# Redesigning a Minibinder Against an AMMECR1 Domain-Containing Protein

The target is the AMMECR1 domain-containing protein from Pezizomycotina.

Target sequence: MATTDHCLVCFEALDAHLNHRKALDLEEIQEKLAHASAPKALDDPTLQHLVVPDASTSSSSSSTSLSVSTPATSTSSLPIAPTSAPLFVTWNTMEDGEASLRGCIGTFEAQDLSEGIAEYALVSALQDTRFSPIRKTELPSLQVAVTLLTDFEEVDDMFDWEIGVHGIRLSFYDRGRRYGSTYLPDVASEQGWTKDETLFSLIRKAGWMGSRGRWKDLELKVTRYQGKKTTLEYADFKKWRDSLKE

Starting minibinder sequence: NIIDYVFFEGNENTKARKELFEKLRELKEKSNLSLEEQLEIMIEEFEKVKIKGSKESLKNFFQIGFFILFDEDLSEEESEKYTEELIKILQ

Folding the sequences together gives this model.
């Protein structure tokens, strides 16, 4: 599951790039967050909502804020082995509390998170061809979301998945041709689609142009997966970054 | 390419799109409407949403609307005709 330190990496990479400075990497950010959690404590009000959650234990969904996670990384002297996962980084522009998409790039191939999060943060901000590159003046309006993809399972029933929880990858053959396509977990829920509508849309996205009344005759190979987002807004990153000067 | 295939941008359209699909499903449940009446209602509802996007994004959006309203296929000619009419009306 993505954590707040992954979101900090994204903003650090982009802010450093746009301001022509060297970016802190994931391990450096984790170390600085661990020092803020030391026994002298979290009395600093700028860091209290940025407590680093343990990536291995965040199955609790009672809050996406930092207060829910118990840091299991109190042993700050031990190196934490990097994890690998497929990932997506999303940039949103925030206006009046509403998010609109500004860039979103990722990969289904597992990436070493120590380098991959920063890489895709920059690609999503600067090289998503649907949008112009993000400029420095936009930083204050940004929200970042990090999505790590997990729990890939092939299912026997093409409907054995949950809207709002699962992304879907499907493939099938028709008249000797292979078709395949995917939607990320948020797509069906954000569009307001049912499962039938989502599967049909995936079949059309794959390029199949057969009779829509016959689509359930296709032998679909369906894989479900998960990808929960963790978000951070620039203001919270800025508070954290400024706290490092003290 | 690794780009996330999200059809739409911005939140101002998300609620309206959800309401549109809910209305289309209600119409299907309630009506003995002719094909022409269903298409007129579909056009009216799509105009309220004010969707913008590439031609491919709009075609996919309309295909979902057709999927909701009609149990049987439109002919290929009918589907293409109505899709082009809807694109003209919305753009």
């Amino acid at each position: 599951m993505a954590t707040t330190d992954h979101c900090l990496v994204c903003f650090e990479a982009l802010d450093a790039h746009l301001n022509h400075r060297k970016a802190l990497d994931l391990e450096e950010i984790q170390e600085k967050l661990a020092h803020a959690s030391a026994p002298k404590a979290l009395d600093d009000p700028t860091l209290q909502h940025l407590v680093v959650p343990d990536a291995s234990t965040s199955s609790s969904s009672s809050s996406t804020s930092l207060s829910v996670s118990t840091p299991a990384t109190s042993t700050s002297s031990l190196p934490i082995a990097p994890t690998s996962a497929p990932l997506f980084v999303t940039w949103n522009t925030m206006e009046d509390g509403e998010a609109s998409l500004r860039g979103c790039i990722g990969t289904f191939e597992a990436q070493d998170l120590s380098e991959g999060i920063a890489e895709y943060a920059l690609v999503s901000a600067l090289q998503d061809t649907r949008f112009s590159p993000i400029r420095k003046t936009e930083l204050p309006s940004l929200q970042v979301a990090v999505t790590l993809l997990t729990d890939f399972e092939e299912v026997d029933d093409m409907f054995d998945w949950e809207i709002g929880v699962h992304g879907i990858r499907l493939s099938f053959y028709d008249r000797g041709r292979r078709y395949g396509s995917t939607y990320l977990p948020d797509v069906a829920s954000e569009q307001g689609w049912t499962k039938d509508e989502t599967l049909f849309s995936l079949i059309r996205k794959a390029g199949w142009m057969g009779s829509r009344g016959r689509w359930k005759d296709l032998e679909l190979k369906v894989t479900r997966y998960q990808g929960k987002k963790t978000t951070l807004e620039y203001a919270d990153f800025k508070k954290w970054r400024d706290s490092l000067k003290e | 390419n690794i780009i996330d295939y999200v059809f739409f941008e911005g939140n101002e359209n998300t609620k309206a799109r959800k309401e549109l699909f809910e209305k289309l499903r209600e119409l299907k449940e309630k009506s003995n409407l002719s094909l022409e009446e269903q298409l007129e209602i579909m056009i009216e509802e799509f105009e309220k949403v004010k969707i913008k996007g590439s031609k491919e994004s709009l075609k996919n959006f309309f295909q979902i609307g057709f999927f909701i309203l009609f149990d049987e296929d439109l002919s290929e000619e009918e589907s293409e005709k109505y899709t082009e009419e809807l694109i003209k009306i919305l753009q």

No one has measured binding here: every structure and every effect described below is computed by a structure prediction model.

## Ile64→Val

Residue 64 sits on the binder's third helix. In the starting design, which is the first current lead, Ile64 packs against the target's Trp193, Glu197 and Ser201. The swap trims one carbon from the side chain.

The binder bearing Ile64→Val is predicted to engage the target more tightly than the starting design does, so it becomes the current lead. Val64 keeps Trp193 and Glu197 but loses Ser201. Elsewhere, the backbones of the binder's Asp71 and Leu74 gain hydrogen bonds to the target's Arg212, and Glu76 gains a salt bridge with Arg204, while Ile3 loses its contact with Ile105. A likely reason is that the smaller side chain fits better in this spot.

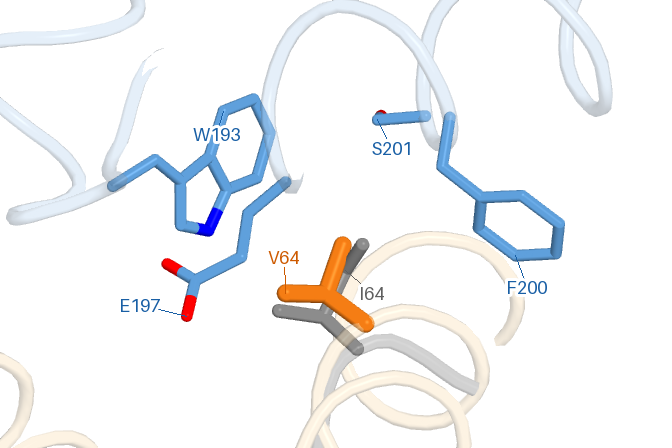
Close-up of Ile64→Val, with the old side chain in gray, the new one in orange, and the target's Trp193, Glu197, Phe200 and Ser201 in blue. Here and below, any dashes link polar atoms that lie close in one sampled model; the text goes by what most predictions agree on, which may be fewer bonds.

## Ile68→Lys

One helical turn further along, the binder's Ile68 rests on the target's Glu197. The swap replaces a greasy side chain with a long, positively charged one.

Curator note — with Ile68→Lys in place, the binder plausibly binds the target much worse, by prediction. The lead is unchanged. Lys68 settles into no reliable position, so the model offers no dependable pairing with Glu197, despite the opposite charges. The likely problem is that a charged group is poorly suited to a place filled by an apolar one.

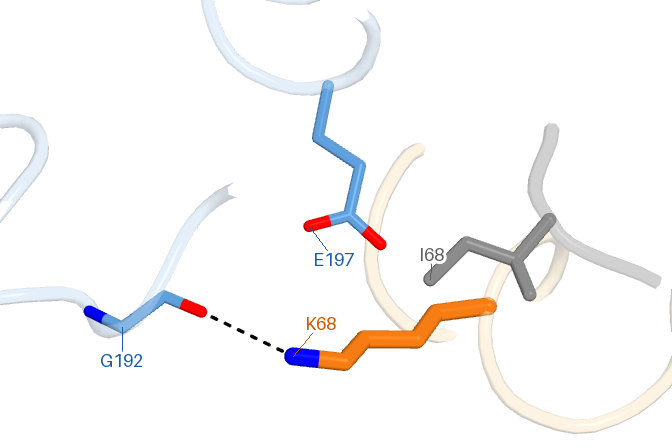
Close-up of Ile68→Lys beside the target's Gly192 and Glu197.

## Phe66→Ile

Phe66 is also on the third helix, but it makes only marginal contact with the target's Arg212. The swap exchanges a flat aromatic ring for a smaller, branched aliphatic chain.

Phe66→Ile seems to enhance affinity, according to the prediction, and this variant becomes the current lead. Ile66 now packs against Arg212, and on the first helix the binder's Arg17 gains a hydrogen bond to the target's Gln191. The more compact side chain probably sits better against the arginine.

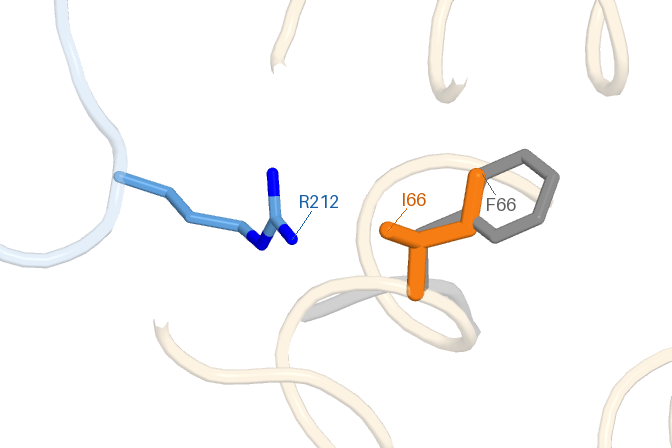
Close-up of Phe66→Ile beside the target's Arg212.

## Phe8→Pro

Phe8 lies in the loop before the binder's first helix, where its ring packs against the target's Gln191. Proline is smaller, rigid and not aromatic.

Now, when it comes to Phe8→Pro, predicted binding to the target gets worse, and the lead stays as it was. Pro8 loses Gln191 and only grazes Leu101 and Arg130. Farther away, Ile66 no longer packs against Arg212, and the backbone of Phe70 loses its hydrogen bond to that same residue. New contacts from the binder's Gln63 to Arg204 and Glu72 to Gly213 do not appear to compensate. Proline probably offers too little surface to replace the ring.

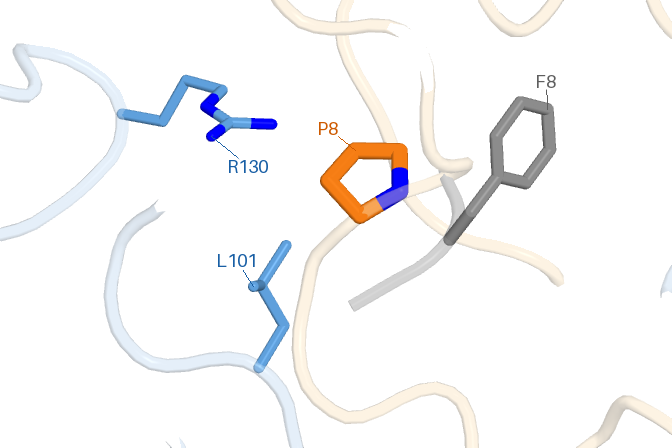
Close-up of Phe8→Pro, with the old binder laid onto the new pose, beside the target's Leu101 and Arg130.

## Glu76→Asp

Glu76, on the fourth helix, forms salt bridges with the target's Arg204 and Arg212. It also packs against Ser211 and Arg212, and its side chain hydrogen-bonds to the backbone of Arg212. Aspartate carries the same charge on a side chain one carbon shorter.

Within the binder, the Glu76→Asp change greatly decreases its predicted affinity for the target. The lead is retained. Asp76 keeps both salt bridges and the hydrogen bond, but the packing against Ser211 and Arg212 is gone. Contacts made by Arg17, Ile66 and Phe67 are also lost. Charge alone therefore seems insufficient here; the length of glutamate probably matters too.

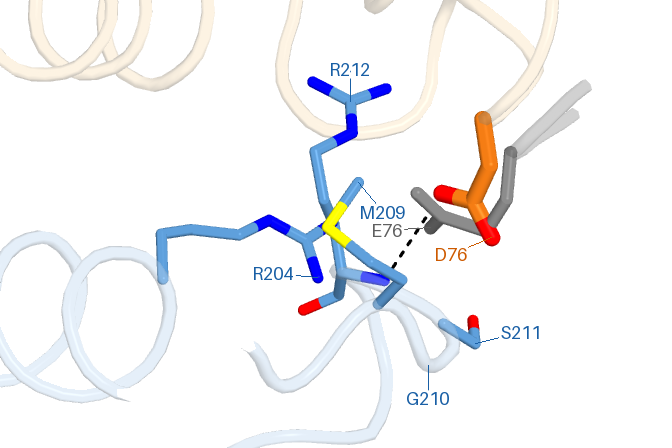
Close-up of Glu76→Asp beside the target's Arg204, Met209, Gly210, Ser211 and Arg212.

## Val6→Ile with Phe8→Tyr

This variant makes two swaps in the same loop. Val6 packs against the target's Arg130, and Phe8 against Gln191. The first swap adds a carbon; the second adds a hydroxyl to the ring.

The binder bearing Val6→Ile and Phe8→Tyr is predicted to engage the target less tightly than the current lead does, so neither swap is kept. Ile6 only brushes Leu184, and Tyr8 only brushes Leu101. The binder's Asn60 also loses its hydrogen bonds to Tyr183 and Ser201. Both original loop contacts disappear, perhaps because the altered side chains no longer fit as before, but the pair cannot be separated.

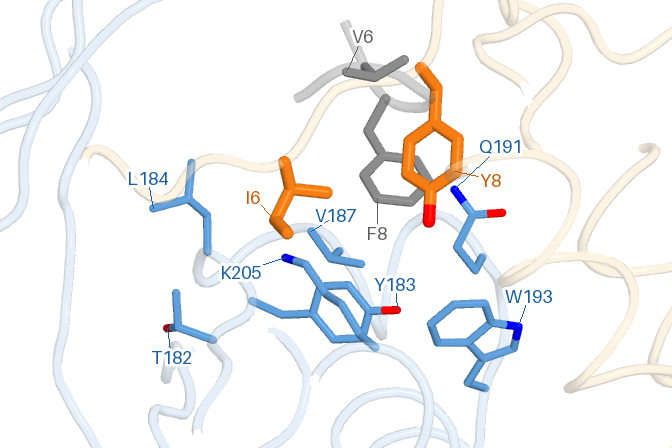
Close-up of Val6→Ile and Phe8→Tyr, with the old binder laid onto the new pose, beside the target's Thr182, Tyr183, Leu184, Val187, Gln191, Trp193 and Lys205.

## Ile68→Leu with Asp71→Ala

Here Ile68, which packs against the target's Glu197, is exchanged for another aliphatic residue of equal size. In the following loop, Asp71 becomes alanine; its contact with Arg212 is a hydrogen bond from its backbone.

Curator note — with Ile68→Leu and Asp71→Ala in place, the binder plausibly binds the target much worse, by prediction. The lead stands. Leu68 still packs against Glu197, and the backbone of Ala71 still bonds to Arg212. Elsewhere, Asn60 loses its hydrogen bonds to Tyr183 and Ser201, and Phe8 shifts from Gln191 to Glu190. The contacts at the swapped positions do not explain so large a drop, and neither swap can be singled out.

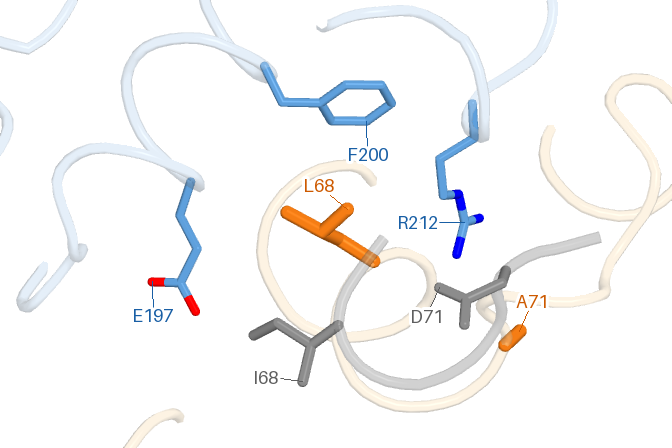
Close-up of Ile68→Leu and Asp71→Ala beside the target's Glu197, Phe200 and Arg212.

## Leu74→Tyr

Leu74 lies in the loop leading to the fourth helix, and its backbone hydrogen-bonds to the target's Arg212. Tyrosine brings a much larger, aromatic side chain.

Leu74→Tyr seems to diminish affinity, according to the prediction, and the lead does not change. Tyr74 packs against Arg212 but loses the backbone hydrogen bond. Phe67 gains contacts with Arg212, whereas Ile66 loses its own, and Glu76 gives up its salt bridge with Arg204. The bulky ring may be crowding an arginine that several binder residues already share.

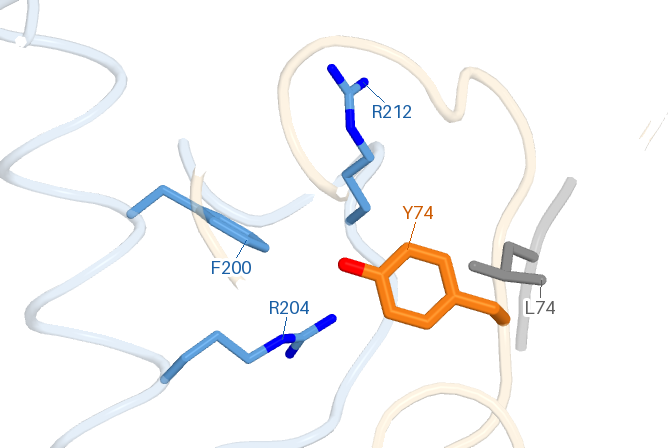
Close-up of Leu74→Tyr, with the old binder laid onto the new pose, beside the target's Phe200, Arg204 and Arg212.

## Val64→Ile

This swap restores the original isoleucine at position 64, now alongside Ile66. In the current lead, Val64 packs against the target's Trp193, Glu197 and Ser201.

Now, when it comes to Val64→Ile, predicted binding to the target gets much worse, so valine stays. Ile64 keeps Trp193 and Ser201 but loses Glu197. Ile66 also loses Arg212, as does the backbone of Leu74. Together with the earlier swap in the opposite direction, this suggests that the extra carbon is poorly accommodated here.

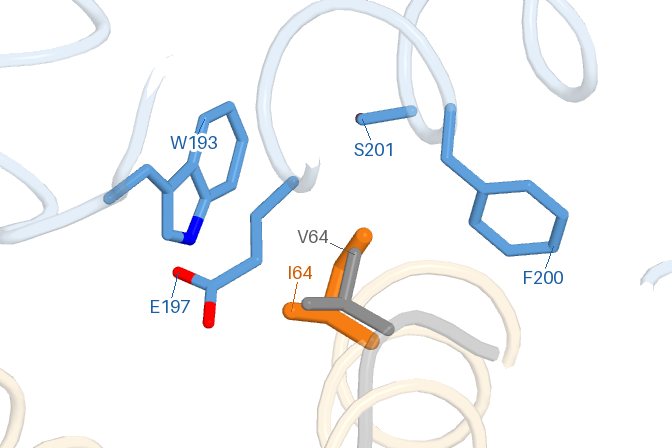
Close-up of Val64→Ile beside the target's Trp193, Glu197, Phe200 and Ser201.

## Phe8→Leu

Position 8 is tested again, with Phe8 still packed against the target's Gln191. Leucine remains apolar but has no ring.

Within the binder, the Phe8→Leu change decreases its predicted affinity for the target, and phenylalanine is kept. Leu8 loses Gln191 and makes only faint contact with Ser100 and Leu101. Ile66 and the backbone of Phe70 both lose Arg212 as well. Being greasy is apparently not enough at this position; the broad aromatic surface probably helps.

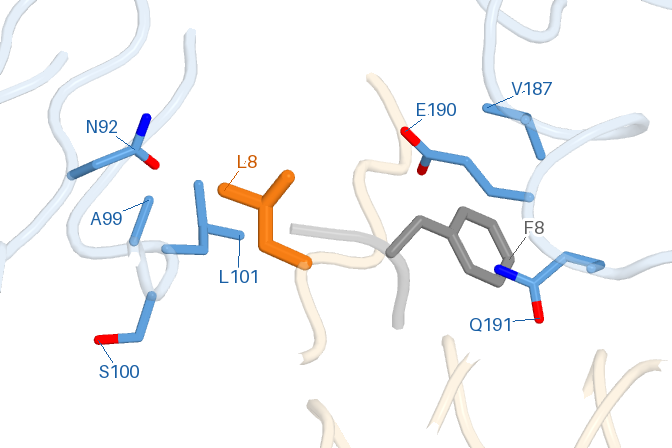
Close-up of Phe8→Leu beside the target's Asn92, Ala99, Ser100, Leu101, Val187, Glu190 and Gln191.

## Arg17→Ser with Phe21→Leu

Both residues lie on the first helix. Arg17 packs against the target's Gln191 and hydrogen-bonds to it, while Phe21 packs against Trp193. The swaps put a short polar side chain at 17 and an aliphatic one at 21.

The binder bearing Arg17→Ser and Phe21→Leu is predicted to engage the target far less tightly than the current lead does, and it is set aside. Ser17 holds no lasting contact, and Leu21 moves from Trp193 to Gly192. Glu76 also loses its salt bridge with Arg212. Serine is probably too short to replace arginine, and leucine cannot offer ring-to-ring contact, but their shares of the loss remain unknown.

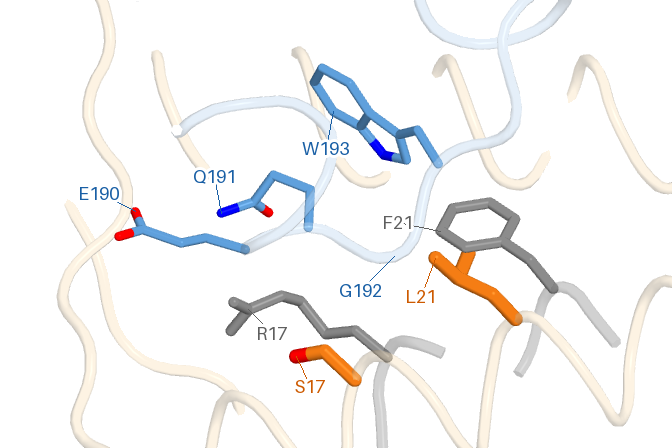
Close-up of Arg17→Ser and Phe21→Leu beside the target's Glu190, Gln191, Gly192 and Trp193.

## Asn60→Ala with Phe67→Tyr

On the third helix, Asn60 hydrogen-bonds to the target's Tyr183 and Ser201, and Phe67 packs against Asp196, Glu197, Phe200 and Trp215. One swap removes a polar group; the other adds a hydroxyl.

Curator note — with Asn60→Ala and Phe67→Tyr in place, the binder plausibly binds the target better, by prediction, and it becomes the current lead. Ala60 packs against Arg204 and Lys205, and its backbone hydrogen-bonds to Ser201. Tyr67 keeps all of the ring's packing and adds hydrogen bonds to Asp196 and Trp215. The added hydroxyl is a plausible source of benefit, though the two swaps are not tested apart.

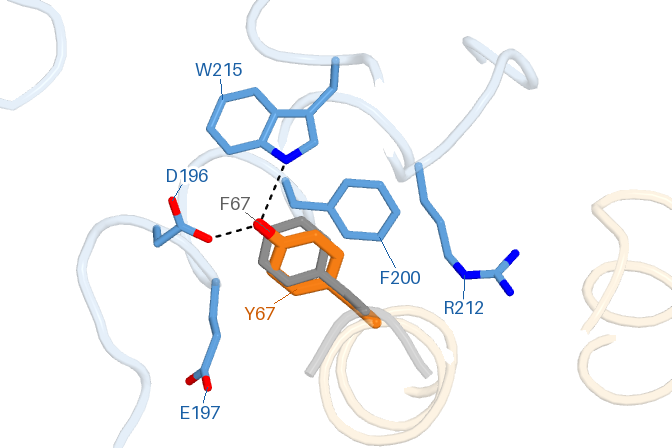
Close-up of Phe67→Tyr beside the target's Asp196, Glu197, Phe200, Arg212 and Trp215.

## Asp4→Glu

Asp4, near the start of the binder, packs against the target's Phe88. Glutamate keeps the negative charge and extends the reach.

Asp4→Glu seems to leave affinity about intact, according to the prediction, so the lead keeps its aspartate. Glu4 still packs against Phe88, adds Leu184 and forms a salt bridge with Lys205. The longer side chain probably allows these additions, but the contacts do not show why they bring no predicted gain.

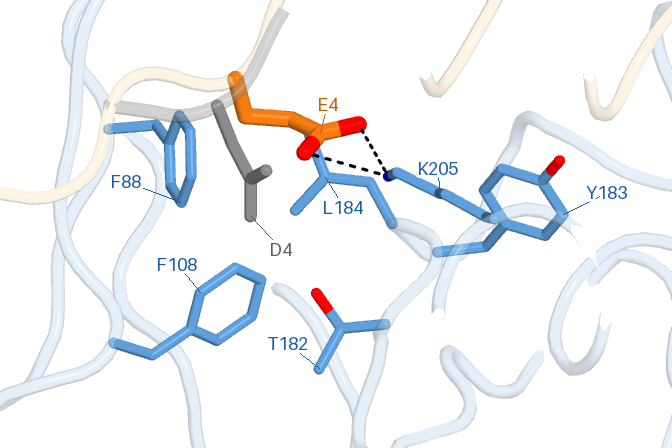
Close-up of Asp4→Glu beside the target's Phe88, Phe108, Thr182, Tyr183, Leu184 and Lys205.

## Lys52→Glu

Lys52, in a binder loop, packs against the target's Phe131. The swap reverses its charge.

Now, when it comes to Lys52→Glu, predicted binding to the target stays about where it was, and the lead is unaltered. Glu52 makes no stable contact with the target. The lost packing against Phe131 therefore probably contributes little.

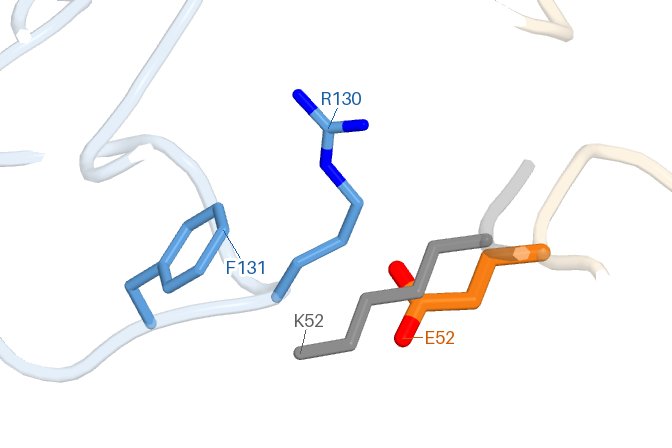
Close-up of Lys52→Glu beside the target's Arg130 and Phe131.

## Asp4→Leu with Glu76→Gln

Asp4 again starts out against the target's Phe88. Glu76 holds its salt bridges with Arg204 and Arg212, packs against Gly210, Ser211 and Arg212, and bonds through its side chain to the backbone of Arg212. Both swaps remove a negative charge.

Within the binder, the Asp4→Leu and Glu76→Gln changes together decrease its predicted affinity for the target, so the lead is kept. Leu4 packs against Phe88 and Phe108. Gln76 loses both salt bridges and turns to Met209 and Gly210, with a hydrogen bond to the backbone of Met209. The missing charge at 76 is a likely contributor, but the pair leaves its share unresolved.

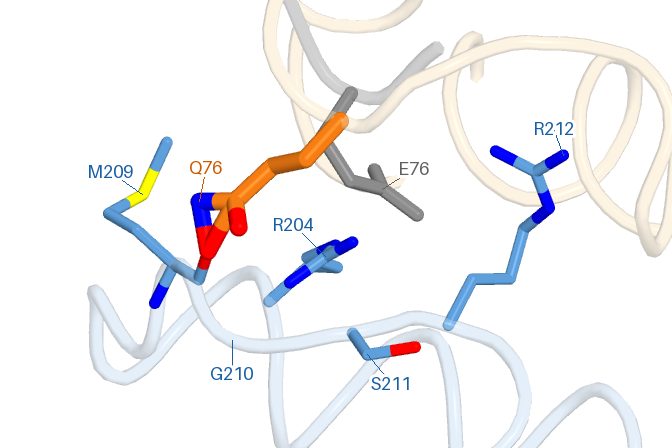
Close-up of Glu76→Gln beside the target's Arg204, Met209, Gly210, Ser211 and Arg212.

## The Best Design

The best design overall is the variant carrying Ile64→Val, Phe66→Ile, Asn60→Ala and Phe67→Tyr. It is predicted to bind far better than the starting design.

Best minibinder sequence: NIIDYVFFEGNENTKARKELFEKLRELKEKSNLSLEEQLEIMIEEFEKVKIKGSKESLKAFFQVGIYILFDEDLSEEESEKYTEELIKILQ

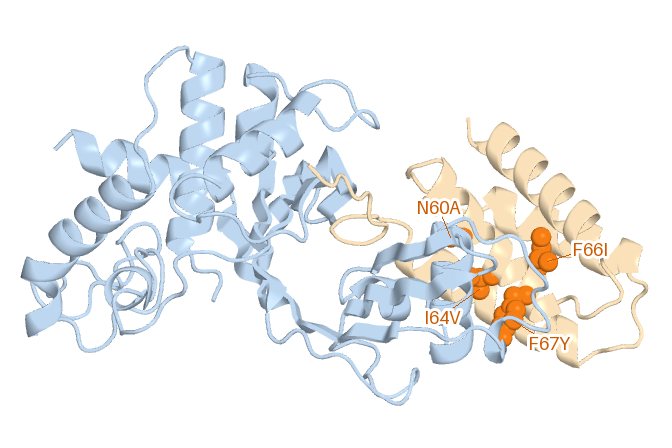
The whole complex, with the target in pale blue, the binder in pale orange, and the side chains that differ from the starting design shown as orange spheres.

## What This Target Wants from a Binder

The predictions favor a third helix with closely matched side chains. Position 64 wants valine, against Trp193, Glu197 and Ser201; isoleucine fares worse in both directions of the test. Position 66 favors isoleucine over phenylalanine beside Arg212. Position 68 should avoid lysine; leucine is doubtful, having been tried only alongside Asp71→Ala. Alanine at 60 and tyrosine at 67 are favored as a pair, with tyrosine offering both packing and hydrogen bonds.

At position 8, the predictions favor phenylalanine. Proline and leucine each fare worse alone, and tyrosine does so alongside Val6→Ile. On the first helix, keeping Arg17 near Gln191 and Phe21 near Trp193 is the safer choice, although those two were changed only together.

The target's Arg204 and Arg212 favor a negative charge at position 76, on a side chain as long as glutamate: aspartate fares much worse, and neutral glutamine does worse in combination with Asp4→Leu. Near Arg212, a bulky tyrosine at 74 is best avoided. Positions 4 and 52 look more forgiving, since glutamate at either one leaves predicted binding about the same.